User: The target is a bacterial DUF5659 domain-containing protein: MGSSNAPPSCDGNYRTSDIYFAAFLKTAGVTFIGTEVDEEDQRRTVFLFENTETMRDLRNKYFNRTAKVAALSYADEVKALKSMTFGGGRRQGGG
The starting minibinder is: SAEEDDDGVTWELIAVLPPAEGEEDGEDGTKITPTIQRIKRRDGKEEVEDKVAPNVDALRALAAESPSISDRTVDAVAELLQ

Backbone model:
């Protein structure tokens, strides 16, 4: 019952697999900690952020449909996070 | 990115998240409503005018009216809309 409200680990991290919400948090300046592989689906990437009052305020703005961000920064962050997912980087042979 | 011209007008391309209910998304997976903001700053006051670009065609048409918005910015956002 704790995974939806407060993760049992209580490591101070906020976890989301929603790439577009994660990109919003990164663009808005919430500290991005890294990624994890989803325990239930190893092809799914989970993005980790610091769980601060600022992050929670930004989350409210996002889900109230009042969030605005610089479009270039957001587009760049979406692309970056997609490249971290299983489907975004299938072949990494070229440079 | 924002750039101020001779009239004190700044053009910004912003993403409004998530799309408002009932707005056209363009294609599956679209999670933003691109909006070009026209900001006038005079005597410490701001006037903001928003124009919404729900798809790539609309985005490019609006960007053509907003020369201070870089091609890189438009291309990056257009890619996101697709």
């Amino acid at each position: 019952m704790g995974s939806s409200n407060a993760p049992p680990s209580c490591d101070g991290n906020y976890r989301t697999s929603d790439i577009y919400f994660a990109a919003f948090l990164k663009t808005a300046g919430v500290t991005f900690i890294g990624t994890e592989v989803d325990e239930e689906d190893q092809r799914r990437t989970v993005f980790l952020f610091e769980n601060t009052e600022t992050m929670r305020d930004l989350r409210n703005k996002y889900f109230n449909r009042t969030a605005k961000v610089a479009a270039l920064s957001y587009a760049d962050e979406v692309k970056a996070l997609k490249s971290m997912t299983f489907g975004g980087g299938r072949r990494q042979g070229g440079g | 990115s924002a750039e101020e011209d001779d009239d004190g007008v700044t053009w910004e391309l912003i993403a409004v998240l998530p799309p408002a209910e009932g707005e056209e998304d363009g294609e599956d997976g679209t999670k933003i409503t691109p909006t070009i903001q026209r900001i006038k700053r005079r005597d410490g006051k701001e006037e903001v005018e928003d124009k919404v670009a729900p798809n790539v065609d609309a985005l490019r048409a609006l960007a053509a009216e907003s020369p201070s918005i870089s091609d890189r910015t438009v291309d990056a956002v257009a890619e996101l809309l697709q």
Where do they meet?

Reply: The binder's first strand pairs with the target's backbone at A67, V69 and A71, beside target aromatics F24, Y62 and Y74. The binder's second helix rests on the target helix spanning A71 to K79. All structures and binding effects here are computed, not measured.

User: Binder A20 grazes target R65, and binder T73 rests on target L72. Would A to D at position 20 with T to L at position 73 be a step backward?

Reply: Yes, predicted binding worsens sharply. The model cannot place the binder reliably, so the cause is unclear.

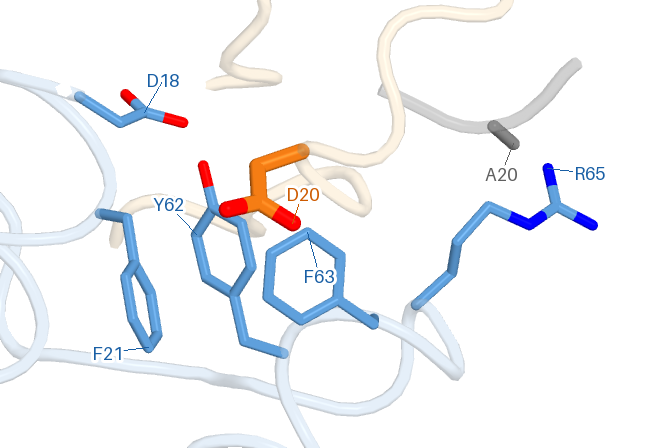
A to D at position 20, overlaid on the earlier pose near target R65, with the old side chain gray, the new orange and target residues blue. In every panel, a dashed line is a polar contact in that particular model; the text follows the consensus of the predictions, so the two can differ.

User: Binder L13 and A15 both touch target A71 and make strand-pairing hydrogen bonds. Say what L to S at position 13 and A to L at position 15 do to the interaction.

Reply: Nothing notable; the predicted interaction holds. Both positions lose those bonds and keep only glancing contacts. Binder I32 gains target Y20, perhaps compensating, but the start remains the current lead.

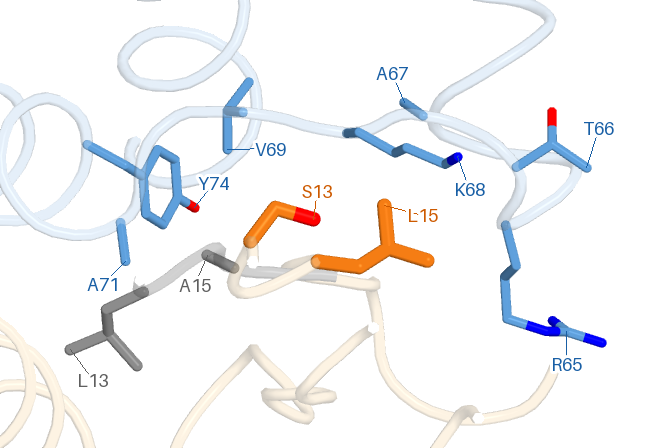
L to S at position 13 and A to L at position 15, near target V69 and A71.

User: Binder L17 nestles among target F24, Y62, V69 and Y74, while K31 touches target Y20 and V77 target A71. Does binding survive L to E at position 17, K to I at position 31 and V to A at position 77 intact?

Reply: No, it is predicted to weaken greatly, with no dependable pose. Burying a charge among aromatics is a plausible cause, though not an isolated one.

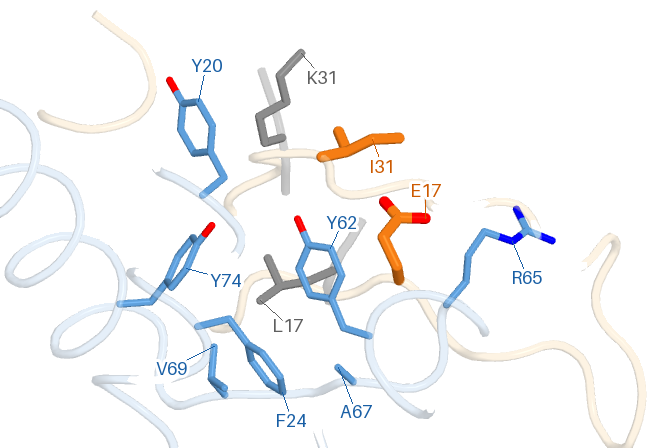
L to E at position 17 and K to I at position 31, overlaid on the earlier pose near target Y20, F24 and Y62.

User: Binder L13 meets target A71, I14 lies against target K68, and A76 skims target L72 and A75. Do L to E at position 13, I to F at position 14 and A to V at position 76 reduce affinity?

Reply: Yes, predicted affinity falls steeply, and the pose becomes uncertain. Charge or bulk may disturb the pairing strand.

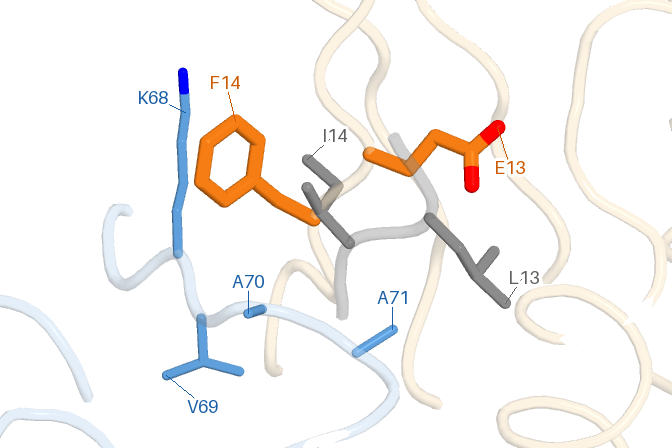
L to E at position 13 and I to F at position 14, beside target K68 to A71.

User: Binder G29 has no steady contact, while K31 and A76 sit as before. Would G to P at position 29, K to R at position 31 and A to L at position 76 be a setback?

Reply: Yes, modelled binding worsens, without a trustworthy pose. Proline might restrict the loop, or leucine crowd the target helix.

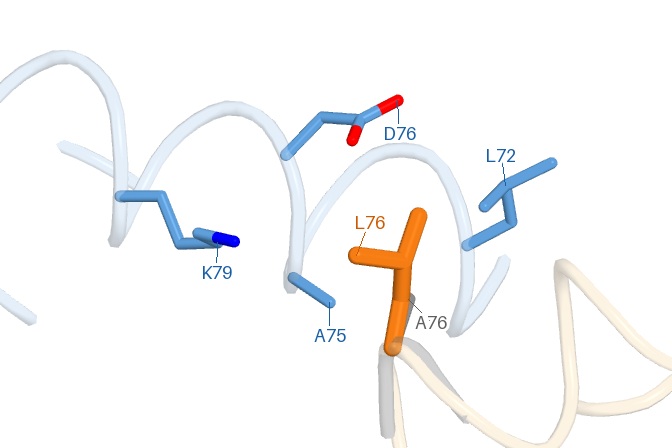
A to L at position 76, near target L72 and A75.

User: Binder R72 just brushes target L72. What does R to S at position 72, with G to L at position 29, do to the interaction?

Reply: It loosens the predicted interaction and leaves the placement unresolved. The sparse original contacts don't explain why.

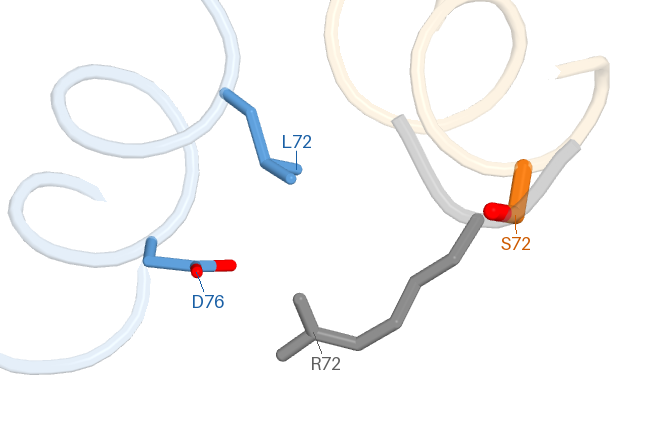
R to S at position 72, near target L72 and D76.

User: Binder L17 sits among the aromatics, G29 is free, and D50 grazes target K68. Does binding survive L to I at position 17, G to S at position 29 and D to V at position 50?

Reply: Yes, intact in the prediction. I17 only skims target R65 and A67, S29 brushes target Y20, and V50 still grazes K68. The contacts don't explain why losing so much packing costs so little.

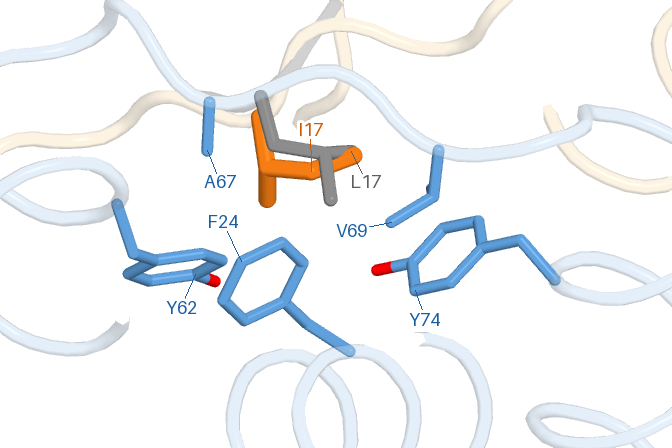
L to I at position 17, near target F24, Y62 and Y74.

User: Binder P19 lightly touches target R65, and I32 leans on target Y74. Do P to S at position 19 and I to V at position 32 reduce affinity?

Reply: No, computed affinity stays about level. Both contacts persist, so the shorter valine apparently suffices. The current lead is unchanged.

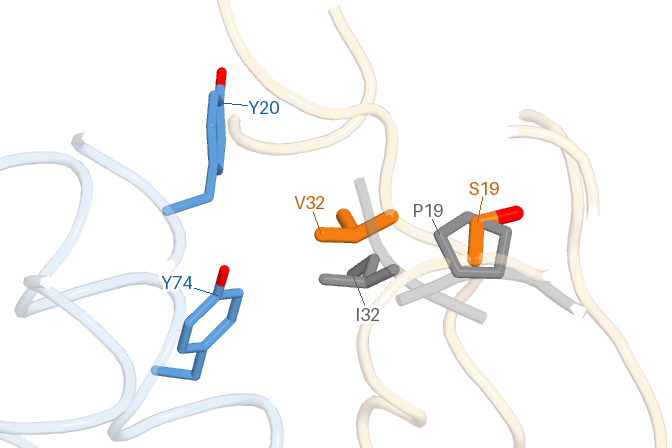
P to S at position 19 and I to V at position 32, with target Y20 and Y74.

User: Binder P19 and A20 skirt target R65, and T73 meets target L72. Would P to R at position 19, A to K at position 20 and T to I at position 73 be a step backward?

Reply: Yes, predicted binding worsens, and no convincing pose emerges. The positive charges may repel R65, though both losing steps that alter position 73 also put a larger hydrophobe there.

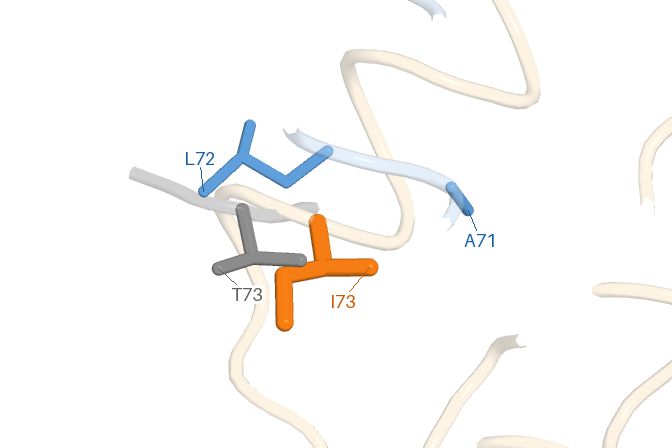
T to I at position 73, near target A71 and L72.

User: Return to binder L17, among the aromatics, and the free G29. Say what L to I at position 17 and G to S at position 29 do without the replacement at 50.

Reply: Nothing notable in the model. I17 contacts target Y62 and A67, keeping the backbone bond to A67, and S29 brushes Y20. Another hydrophobe seems acceptable at 17, and the replacement at 50 appears to matter little.

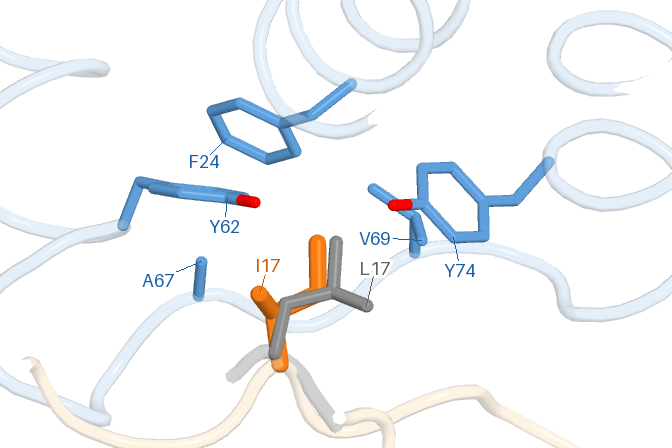
L to I at position 17, near target Y62 and A67.

User: Binder L13 pairs with target A71, and E79 forms a salt bridge with target K79. Does binding survive L to M at position 13 and E to R at position 79?

Reply: Yes, it is predicted to hold. M13 keeps leucine's contacts, while R79 loses the bridge, which therefore looks dispensable.

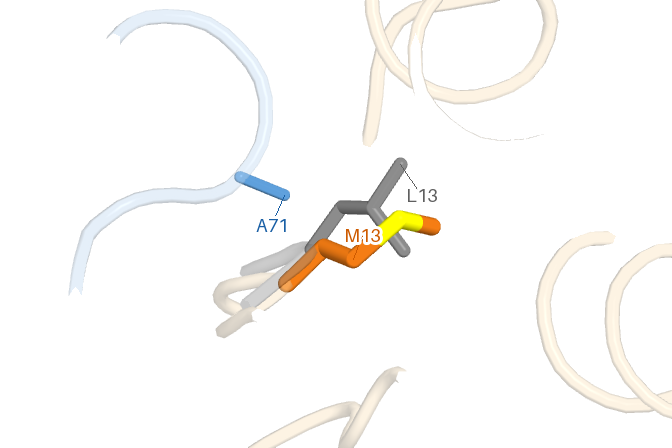
L to M at position 13, beside target A71.

User: Binder A15 bonds to target V69 and touches A71, while P18 meets target Y62 and R65. Do A to V at position 15 and P to F at position 18 reduce affinity?

Reply: No, they raise predicted affinity greatly, and this becomes the current lead. V15 keeps its contacts and reaches target Y74, and F18 lies against R65. Binder P19 now meets target Y62 and F63, and T30 bonds to target D18, although L17 leaves V69. Compact, strand-favoring valine may fill space that alanine leaves, and an aromatic ring suits arginine, but the credit cannot be divided.

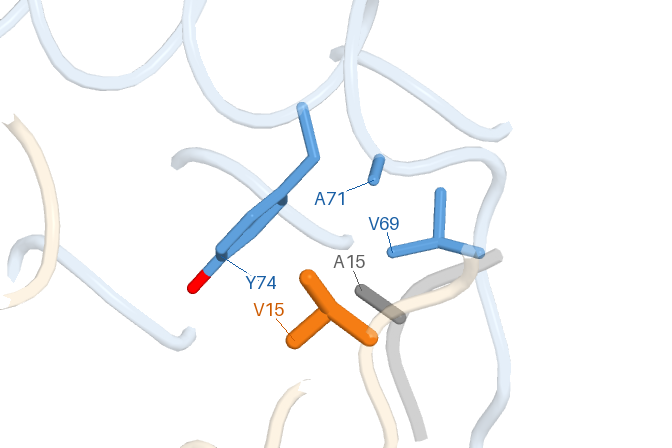
A to V at position 15, near target V69, A71 and Y74.

User: Binder L17 still touches target F24 and Y62, Q37 grazes target K68, and R72 grazes target L72. Would L to R at position 17, Q to N at position 37 and R to I at position 72 be a step backward?

Reply: Yes, a large one in the prediction, with no reliable pose. Both charges tried at 17 accompany steep losses, suggesting that this patch needs a nonpolar partner.

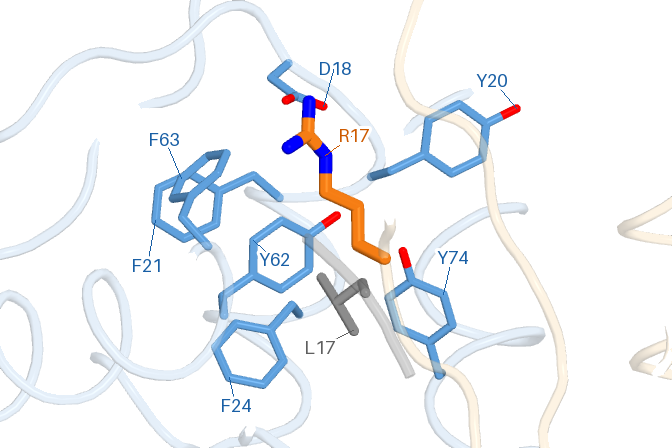
L to R at position 17, near target F24, Y62 and Y74.

User: Binder E23, D28 and T33 have no steady target contacts. Say what E to A at position 23, D to E at position 28 and T to V at position 33 do to the interaction.

Reply: They tighten the predicted interaction, and the current lead now carries them too. A23 and V33 stay clear, while E28 skims target S17 and D18. Binder D25 gains packing and a hydrogen bond with target Y14, and I14 reaches target V69. The benefit may be indirect, through a better-seated loop.

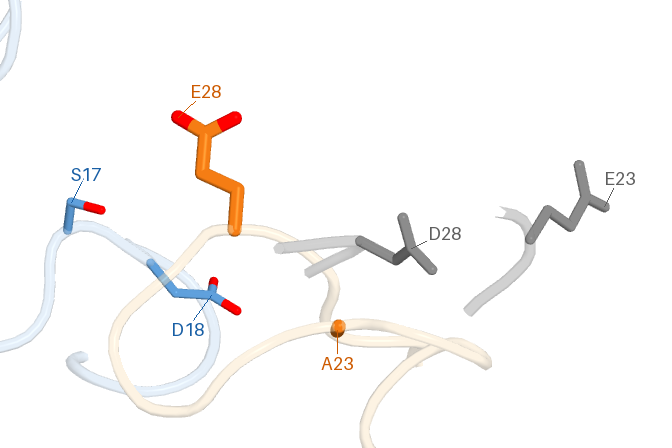
D to E at position 28 and E to A at position 23, with target S17 and D18 and the old binder overlaid on the new pose.

User: Binder V15 engages target V69, A71 and Y74, P19 meets target Y62 and F63, and E27 brushes target S17 and D18. Does binding survive V to Q at position 15, P to I at position 19 and E to S at position 27?

Reply: No, modelled binding weakens sharply. Q15 touches only V69, I19 moves to target R65, and S27 loses contact. The strand slips by one residue, with binder I14 and V16 taking over the pairing. Polar glutamine may fit poorly in valine's hydrophobic seat.

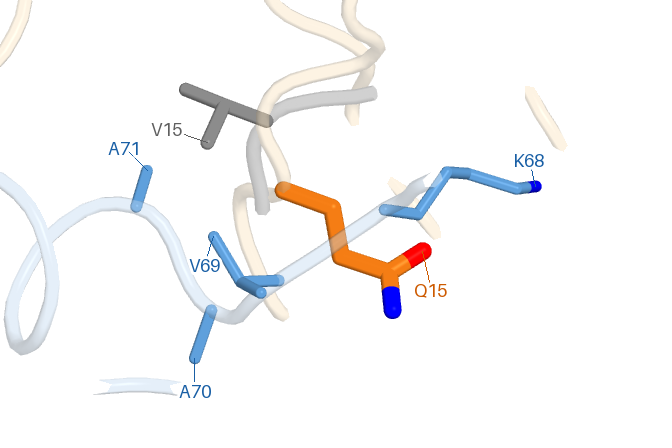
V to Q at position 15, beside target V69 and A71, with the old binder overlaid on the new pose.

User: Binder F18 lies against target R65, and E27 brushes target S17 and D18. Do F to R at position 18 and E to D at position 27 reduce affinity?

Reply: Yes, predicted affinity drops. R18 leaves R65 and merely grazes target Y62, while D27 keeps its light contacts. Like charges repelling is a likely explanation.

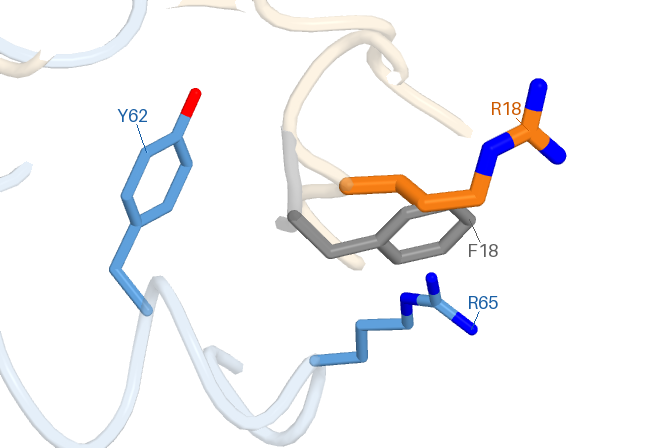
F to R at position 18, near target Y62 and R65.

User: Which design comes out best, and what does this target want?

Reply: The best, predicted to bind far better than the start, carries V15, F18, A23, E28 and V33: SAEEDDDGVTWELIVVLFPAEGAEDGEEGTKIVPTIQRIKRRDGKEEVEDKVAPNVDALRALAAESPSISDRTVDAVAELLQ

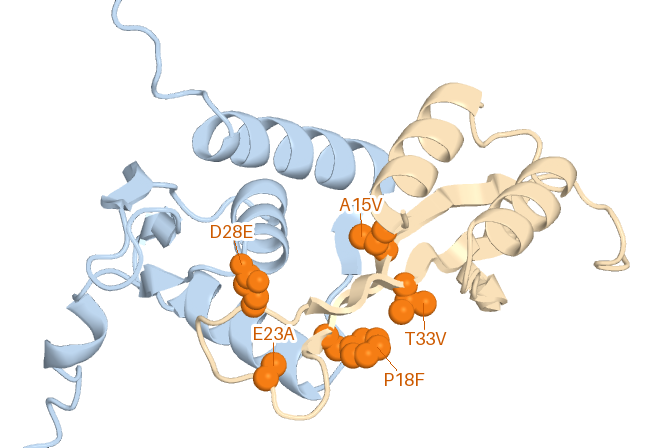
The final complex, target pale blue and binder pale orange, with changed side chains as orange spheres.

The predictions favor a binder strand paired with target A67, V69 and A71, with a compact hydrophobe at 15, leucine or isoleucine at 17, an aromatic at 18 against target R65, and proline at 19 against target Y62 and F63. Binder I32 and L80 add nonpolar packing around target Y74. Beside them, binder D25 makes polar contacts with target Y14 and R59, and G26, G29 and T30 bond to target S17 and D18.

Positions 13 and 79 allow some variation. The predictions argue against charge at 17, glutamine at 15, positive residues facing target R65, and larger hydrophobes at 29, 73 or 76, although each warning rests on combined replacements.